User: How does this minibinder sit on its target, a bacterial sulfur carrier protein?

Target: MVIVKIEPEGQTVEYTKLNTVLQLLNKQGLHHTDTLVIRNGELLTQDEQIRQGDEIELRKVISVG

Starting design: SPNLSPAQREDVRLLRMLRRKTRARKRRTRRRIRAARNQPFMRRFLKMILRNVKNSLRLLRMQIVHVMGGAGAEEEEAEEEAEEADEDDDD

Backbone model:
Amino acid sequence: MVIVKIEPEGQTVEYTKLNTVLQLLNKQGLHHTDTLVIRNGELLTQDEQIRQGDEIELRKVISVG
Amino acid sequence: SPNLSPAQREDVRLLRMLRRKTRARKRRTRRRIRAARNQPFMRRFLKMILRNVKNSLRLLRMQIVHVMGGAGAEEEEAEEEAEEADEDDDD
Repeated sequence: MVIVKIEPEGQTVEYTKLNTVLQLLNKQGLHHTDTLVIRNGELLTQDEQIRQGDEIELRKVISVG
Repeated sequence: SPNLSPAQREDVRLLRMLRRKTRARKRRTRRRIRAARNQPFMRRFLKMILRNVKNSLRLLRMQIVHVMGGAGAEEEEAEEEAEEADEDDDD
């Protein structure tokens, strides 16, 4: 089970299985050029793997202007 | 900035920590690219990683500036200029 918290909306989504950050971004309709992906105090790039039990924060960049 | 709420101060601390770690990753990735000069597939892969790391740093700067209301913008721009000067080592 992978737990994903989406900000700034504050939503939490659970996935039975995720393999990569890119897969997660695609499922959420987000793109790596405007989304910070955070796991345990570290930023993940889109090619990195996700493991069972991970808690991930997706932070949409609010002030892109 | 003294105008930040406790939640905003914690957010800035997180963002600055992420920026420090990501800058370290950028430097390590650049060193790996230079060390892989005889490995063209590894260099291509590492350059892809470097591009993603650079994008993450730009997003982090934008978020830090946003949360701080522009208080750190001058310092952030100076640091970015220094790092950009080091980015063209791709032979």

Advisor: All structures and binding outcomes here are computed, not measured. Two binder helices lie across the target's strands and loops. On helix 1, Leu18 covers target Ile38 and Leu43, while Asp11 and Arg25 form salt bridges with target Arg59 and Glu48, respectively. On helix 2, Leu59, Leu60, Met62 and Gln63 gather around target Leu36 and Val61.

User: What do the replacements K21M/L59V do?

Advisor: Predicted binding is far weaker, with no reliable placement. Methionine cannot make Lys21's hydrogen bond to the target Gly41 backbone, and valine has less reach toward target Leu36 and Val61. Either could be responsible.

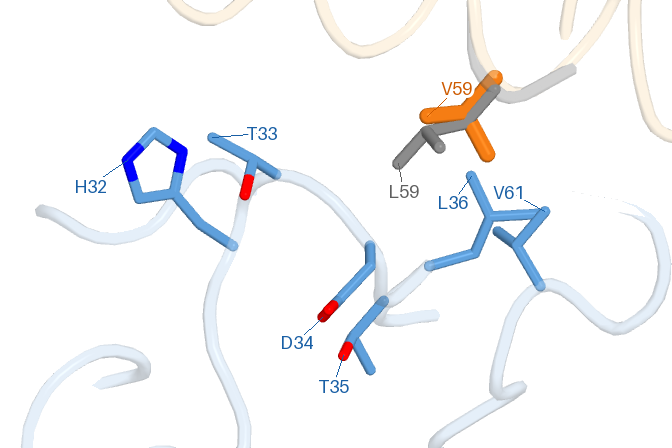
L59V overlaid on the earlier pose, old side chain gray and new orange, with target residues including Leu36 and Val61 blue. Dashes in these pictures mark polar contacts in a single prediction; some don't hold up in repeat predictions, and the text doesn't count them.

User: And L18G/M62I?

Advisor: The modelled interaction gets much weaker, leaving the pose uncertain. Glycine removes the side chain covering target Ile38 and Leu43, while branched isoleucine may fit target Val61 less well than Met62.

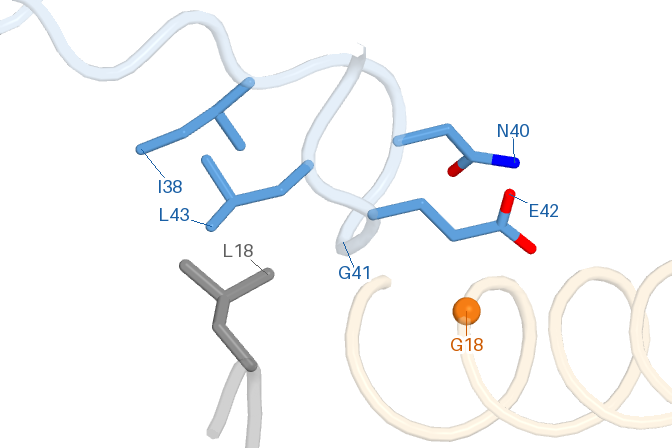
L18G overlaid on the earlier pose, near target Ile38 and Leu43.

User: What about R25Y/L59Y?

Advisor: It is far inferior by the score, without a dependable pose. Tyrosine cannot replace Arg25's salt bridge to target Glu48, and at binder position 59 it may crowd target Leu36.

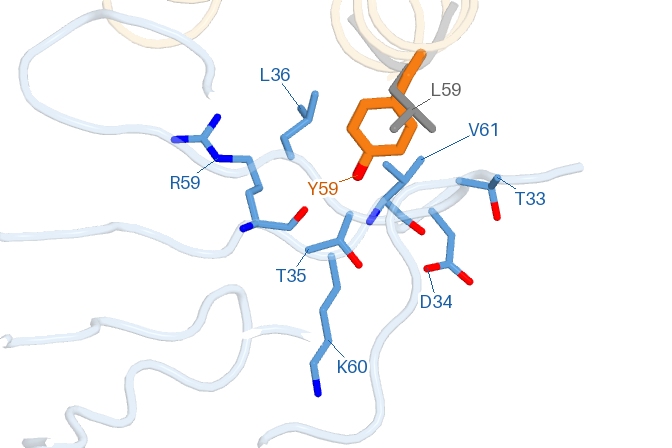
L59Y overlaid on the earlier pose, near target Leu36 and Val61.

User: How does Q63E/E77A fare?

Advisor: Predicted binding is much stronger, making this the current lead. Gln63 rested against target Leu36 and Val61; Glu63 keeps the former contact and pairs with positively charged target Arg59, which binder Leu15 now also touches. That salt bridge probably explains the gain, since position 77 on helix 3 makes no lasting contact, though this step doesn't separate them.

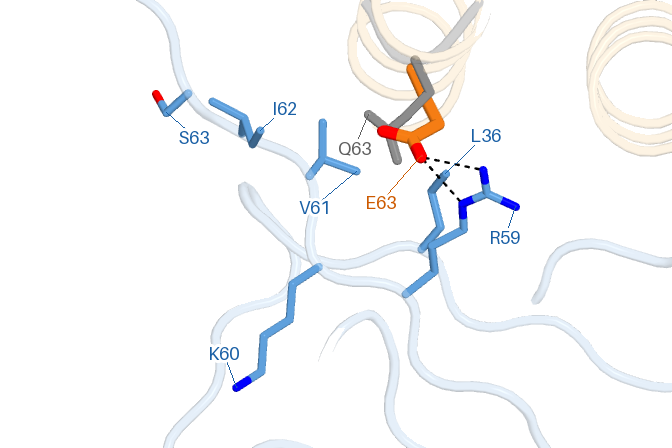
Q63E beside target Leu36, Arg59 and Val61.

User: What follows from R25N/E63T?

Advisor: The modelled interaction gets far weaker. Asn25 loses arginine's links to target Thr45 and Glu48, and Thr63 only grazes target Arg59. Both replacements are shorter and neutral, so the missing salt bridges are a likely cause.

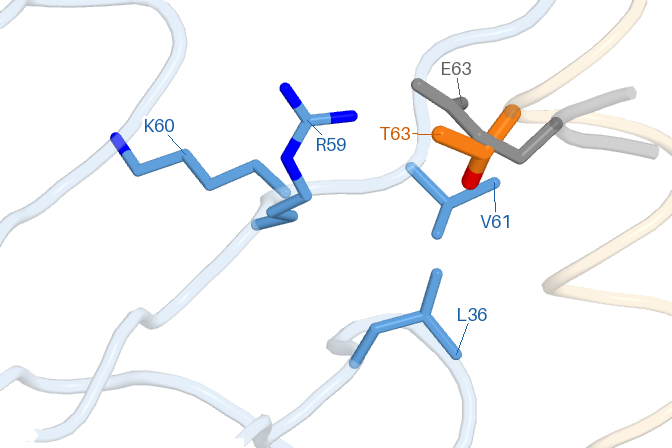
E63T near target Leu36 and Arg59.

User: And N52E alone?

Advisor: It is superior by the score and becomes the current lead. Like asparagine, Glu52 touches target Thr45 and hydrogen-bonds to target Gln46, but it adds a bond to that glutamine's backbone. Its longer reach and two acceptor oxygens plausibly suit this loop. Binder Phe45 also gains contact with target Asp47.

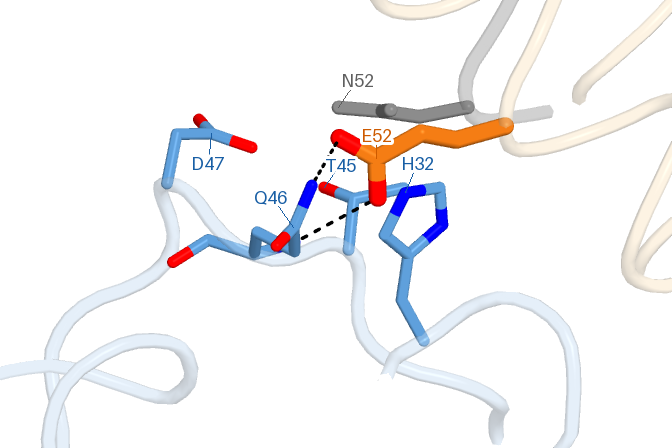
N52E beside target Thr45 and Gln46.

User: What does E52K/E63Q do?

Advisor: Predicted binding is far weaker, and no convincing pose emerges. Neutral Gln63 cannot form the salt bridge to target Arg59, and Lys52 cannot accept hydrogen bonds from target Gln46. Both may contribute.

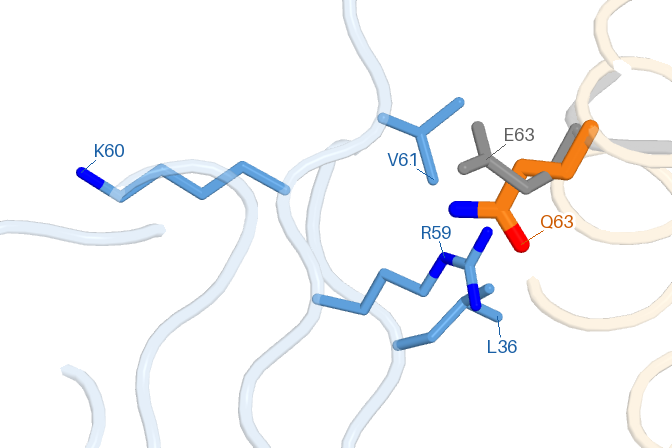
E63Q overlaid on the earlier pose, near target Arg59.

User: How about L14N/D89A?

Advisor: The modelled interaction gets stronger, so both join the current lead. Neither position holds a target contact before or after. Elsewhere, binder Arg25 gains a hydrogen bond to the target Leu43 backbone and binder Ser56 meets the same leucine, while helix 1 loses contacts with target Gly41. The contacts don't clearly explain the gain.

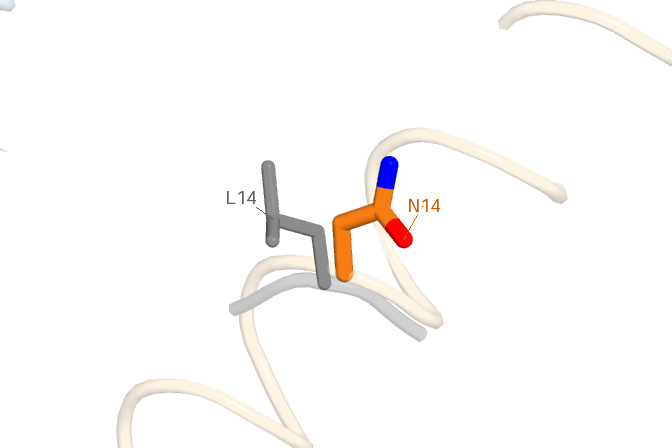
L14N, with no target residue close enough to draw.

User: What comes of D11E/I49V?

Advisor: Predicted binding is essentially unchanged, and the current lead stays. Glu11 preserves the salt bridge to target Arg59, suggesting either acid serves. Ile49 rested on target Thr45, whereas the smaller valine only brushes it.

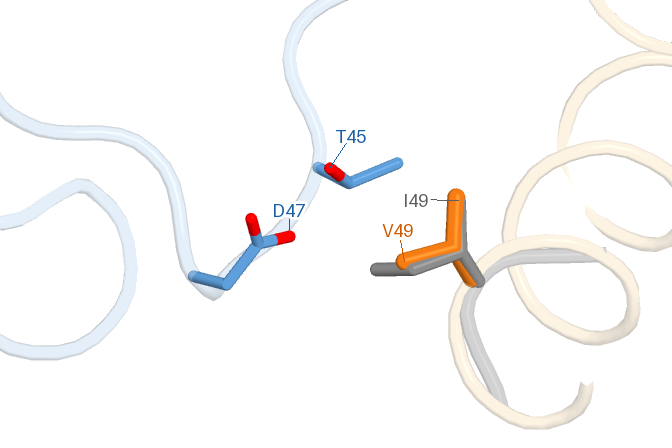
I49V near target Thr45 and Asp47.

User: And D11W?

Advisor: This step is inferior by the score. Tryptophan lies against target Arg59 but gives up aspartate's salt bridge, and binder Leu15 loses its contact there too. Packing apparently does not make up for charge pairing.

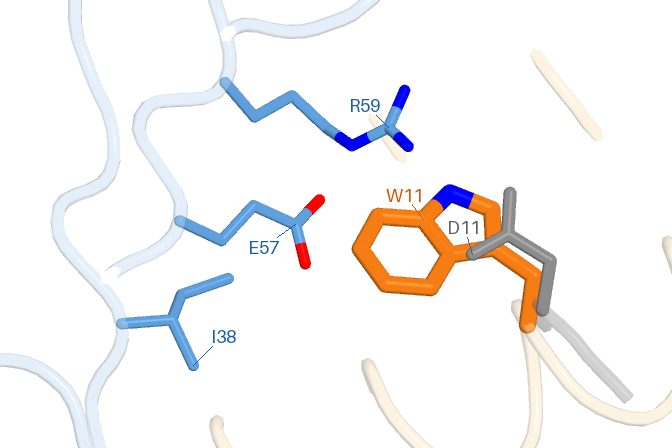
D11W near target Ile38, Glu57 and Arg59.

User: How does L18F/I49Q fare?

Advisor: Predicted binding is weaker. Phe18 keeps target Ile38 and touches target Gly41, but loses leucine's contacts with target Glu42 and Leu43. Gln49 trades packing against target Thr45 for a hydrogen bond to target Asp47. Lost packing at either position could be the cost.

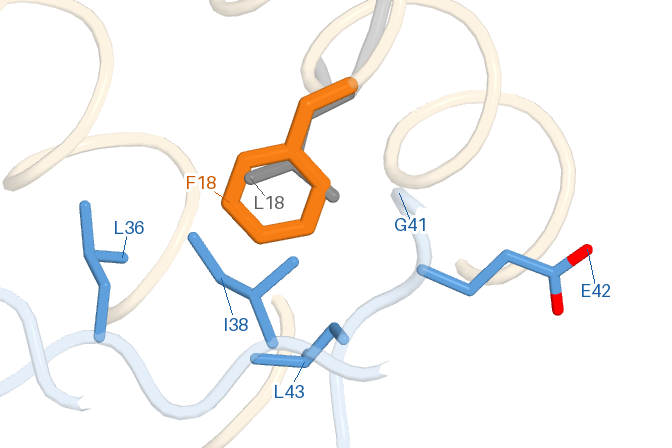
L18F near target Ile38, Gly41 and Leu43.

User: What about L59F/E63L?

Advisor: The modelled interaction gets much weaker, with no trustworthy pose. Leu63 has no charge to offer target Arg59, and phenylalanine may be too bulky where Leu59 nestles between target Thr33, Leu36 and Val61.

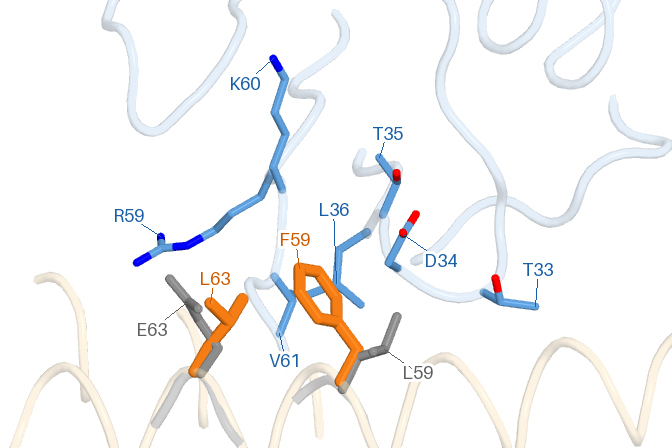
L59F/E63L overlaid on the earlier pose, near target Leu36, Arg59 and Val61.

User: And L59V/M62L?

Advisor: By the score, it is inferior. Val59 retains target Thr33, Leu36 and Val61 but no longer reaches Asp34 or Thr35. Met62 lay against target Val61 and Ser63, whereas leucine just skims the valine. Both positions remain hydrophobic, so reach and shape probably matter.

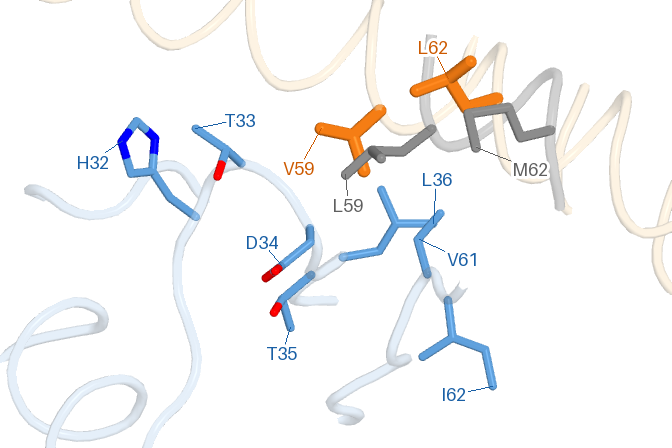
L59V/M62L near target Thr33, Leu36 and Val61.

User: What does L18D do?

Advisor: Predicted binding is far weaker, and the binder cannot be placed reliably. Leu18 covered target Ile38 and Leu43, next to acidic Glu42. Aspartate would likely be costly to bury there and may repel that glutamate.

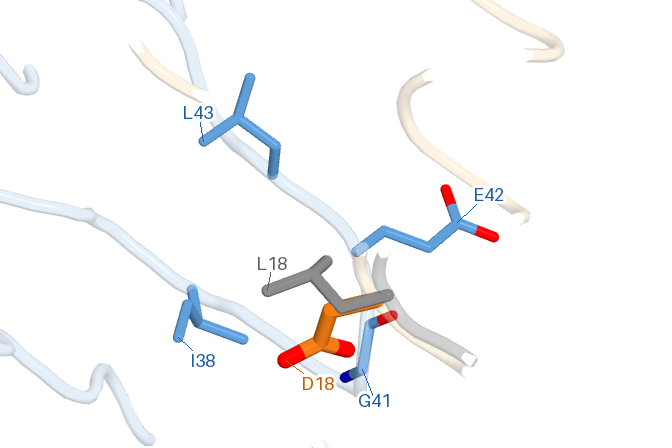
L18D overlaid on the earlier pose, near target Ile38, Glu42 and Leu43.

User: How about Q39M/S56L?

Advisor: The modelled interaction holds about level, so neither is kept. Binder position 39 lies in a loop without lasting target contact either way, and Leu56 touches target Leu43 as serine did.

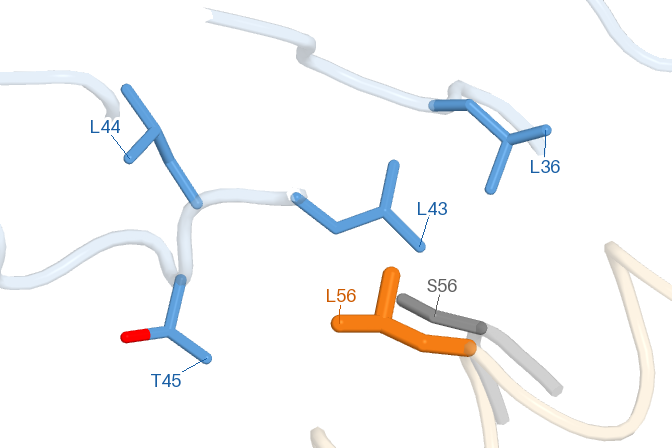
S56L beside target Leu36 and Leu43.

User: What happens with D11W/L15D?

Advisor: It is far inferior by the score, lacking a credible pose. Asp11 and Leu15 both contacted target Arg59. Since D11W alone cost less, L15D appears to add harm, perhaps because this spot suits a nonpolar side chain despite the nearby positive charge.

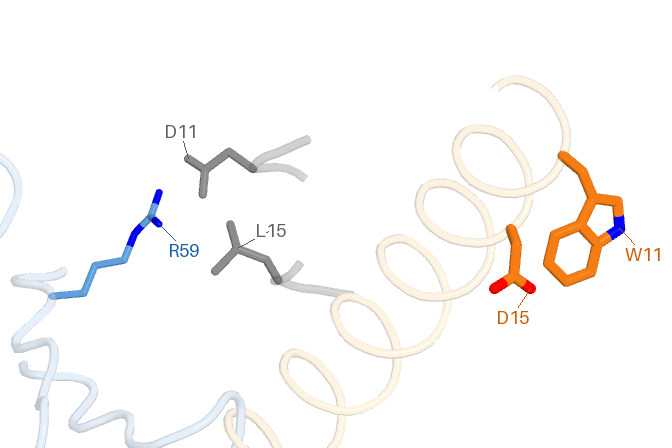
D11W/L15D overlaid on the earlier pose, near target Arg59.

User: And R25K?

Advisor: Predicted binding is about the same, and Arg25 stays. Lysine keeps the salt bridge to target Glu48 and the bond to the target Leu43 backbone, but drops the one to target Thr45. A long, positive side chain seems to be enough.

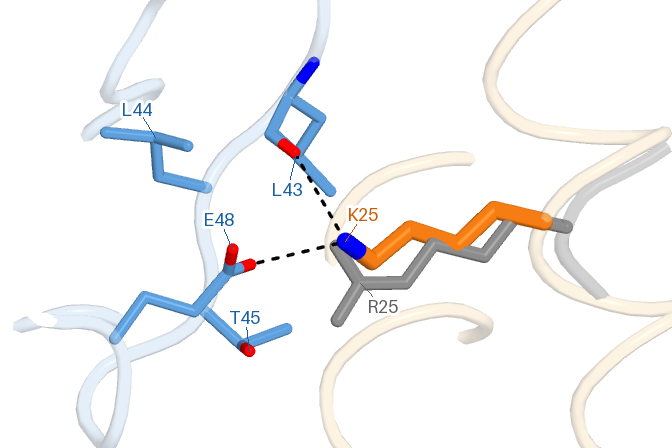
R25K near target Leu43, Thr45 and Glu48.

User: What about S56L by itself?

Advisor: It is comparable by the score and isn't carried forward. Serine and leucine both meet target Leu43, and the extra bulk shuffles other contacts without evident benefit.

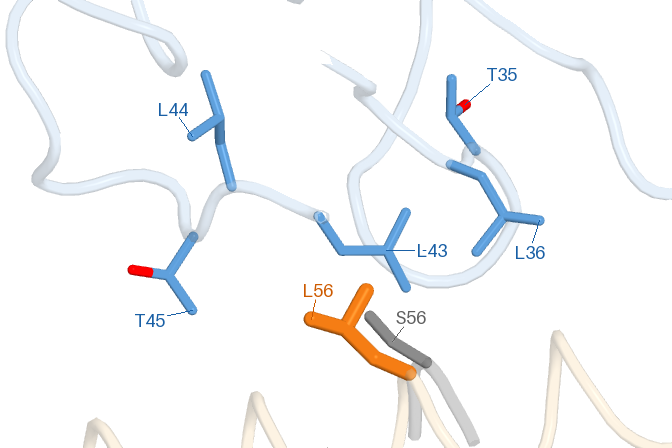
S56L near target Leu36, Leu43 and Thr45.

User: Which design is best overall?

Advisor: The one carrying L14N/N52E/Q63E/E77A/D89A, which has a confidently modelled interface and far stronger predicted binding than the start.

Final design: SPNLSPAQREDVRNLRMLRRKTRARKRRTRRRIRAARNQPFMRRFLKMILREVKNSLRLLRMEIVHVMGGAGAEEEAAEEEAEEADEDADD

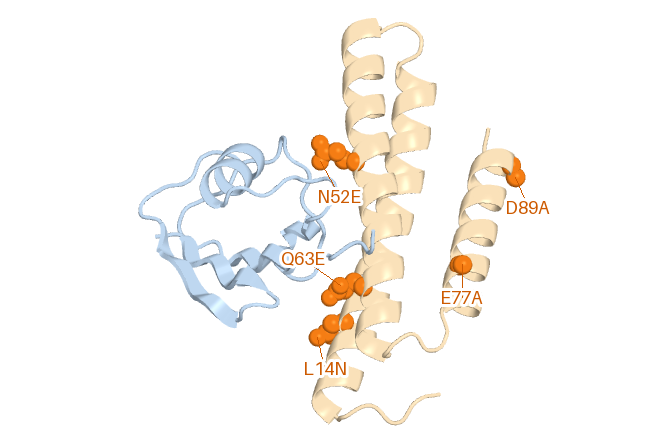
The final complex, target pale blue and binder pale orange, with side chains that differ from the start as orange spheres.

User: What does this target want from a binder?

Advisor: The predictions favor well-fitted hydrophobic side chains flanked by complementary charges. Binder Leu18 covers target Ile38 and Leu43, while binder Leu59, supported by Leu60 and Met62, covers target Leu36 and Val61. Acids at binder positions 11 and 63 pair with target Arg59, with binder Leu15 alongside. Arginine or lysine at 25 pairs with target Glu48, and glutamate at 52 hydrogen-bonds to target Gln46.

They disfavor losing those salt bridges or putting aspartate at binder position 18, and probably at 15. Smaller or aromatic side chains at 18 and 59 also look unfavorable, though that evidence comes only from paired replacements.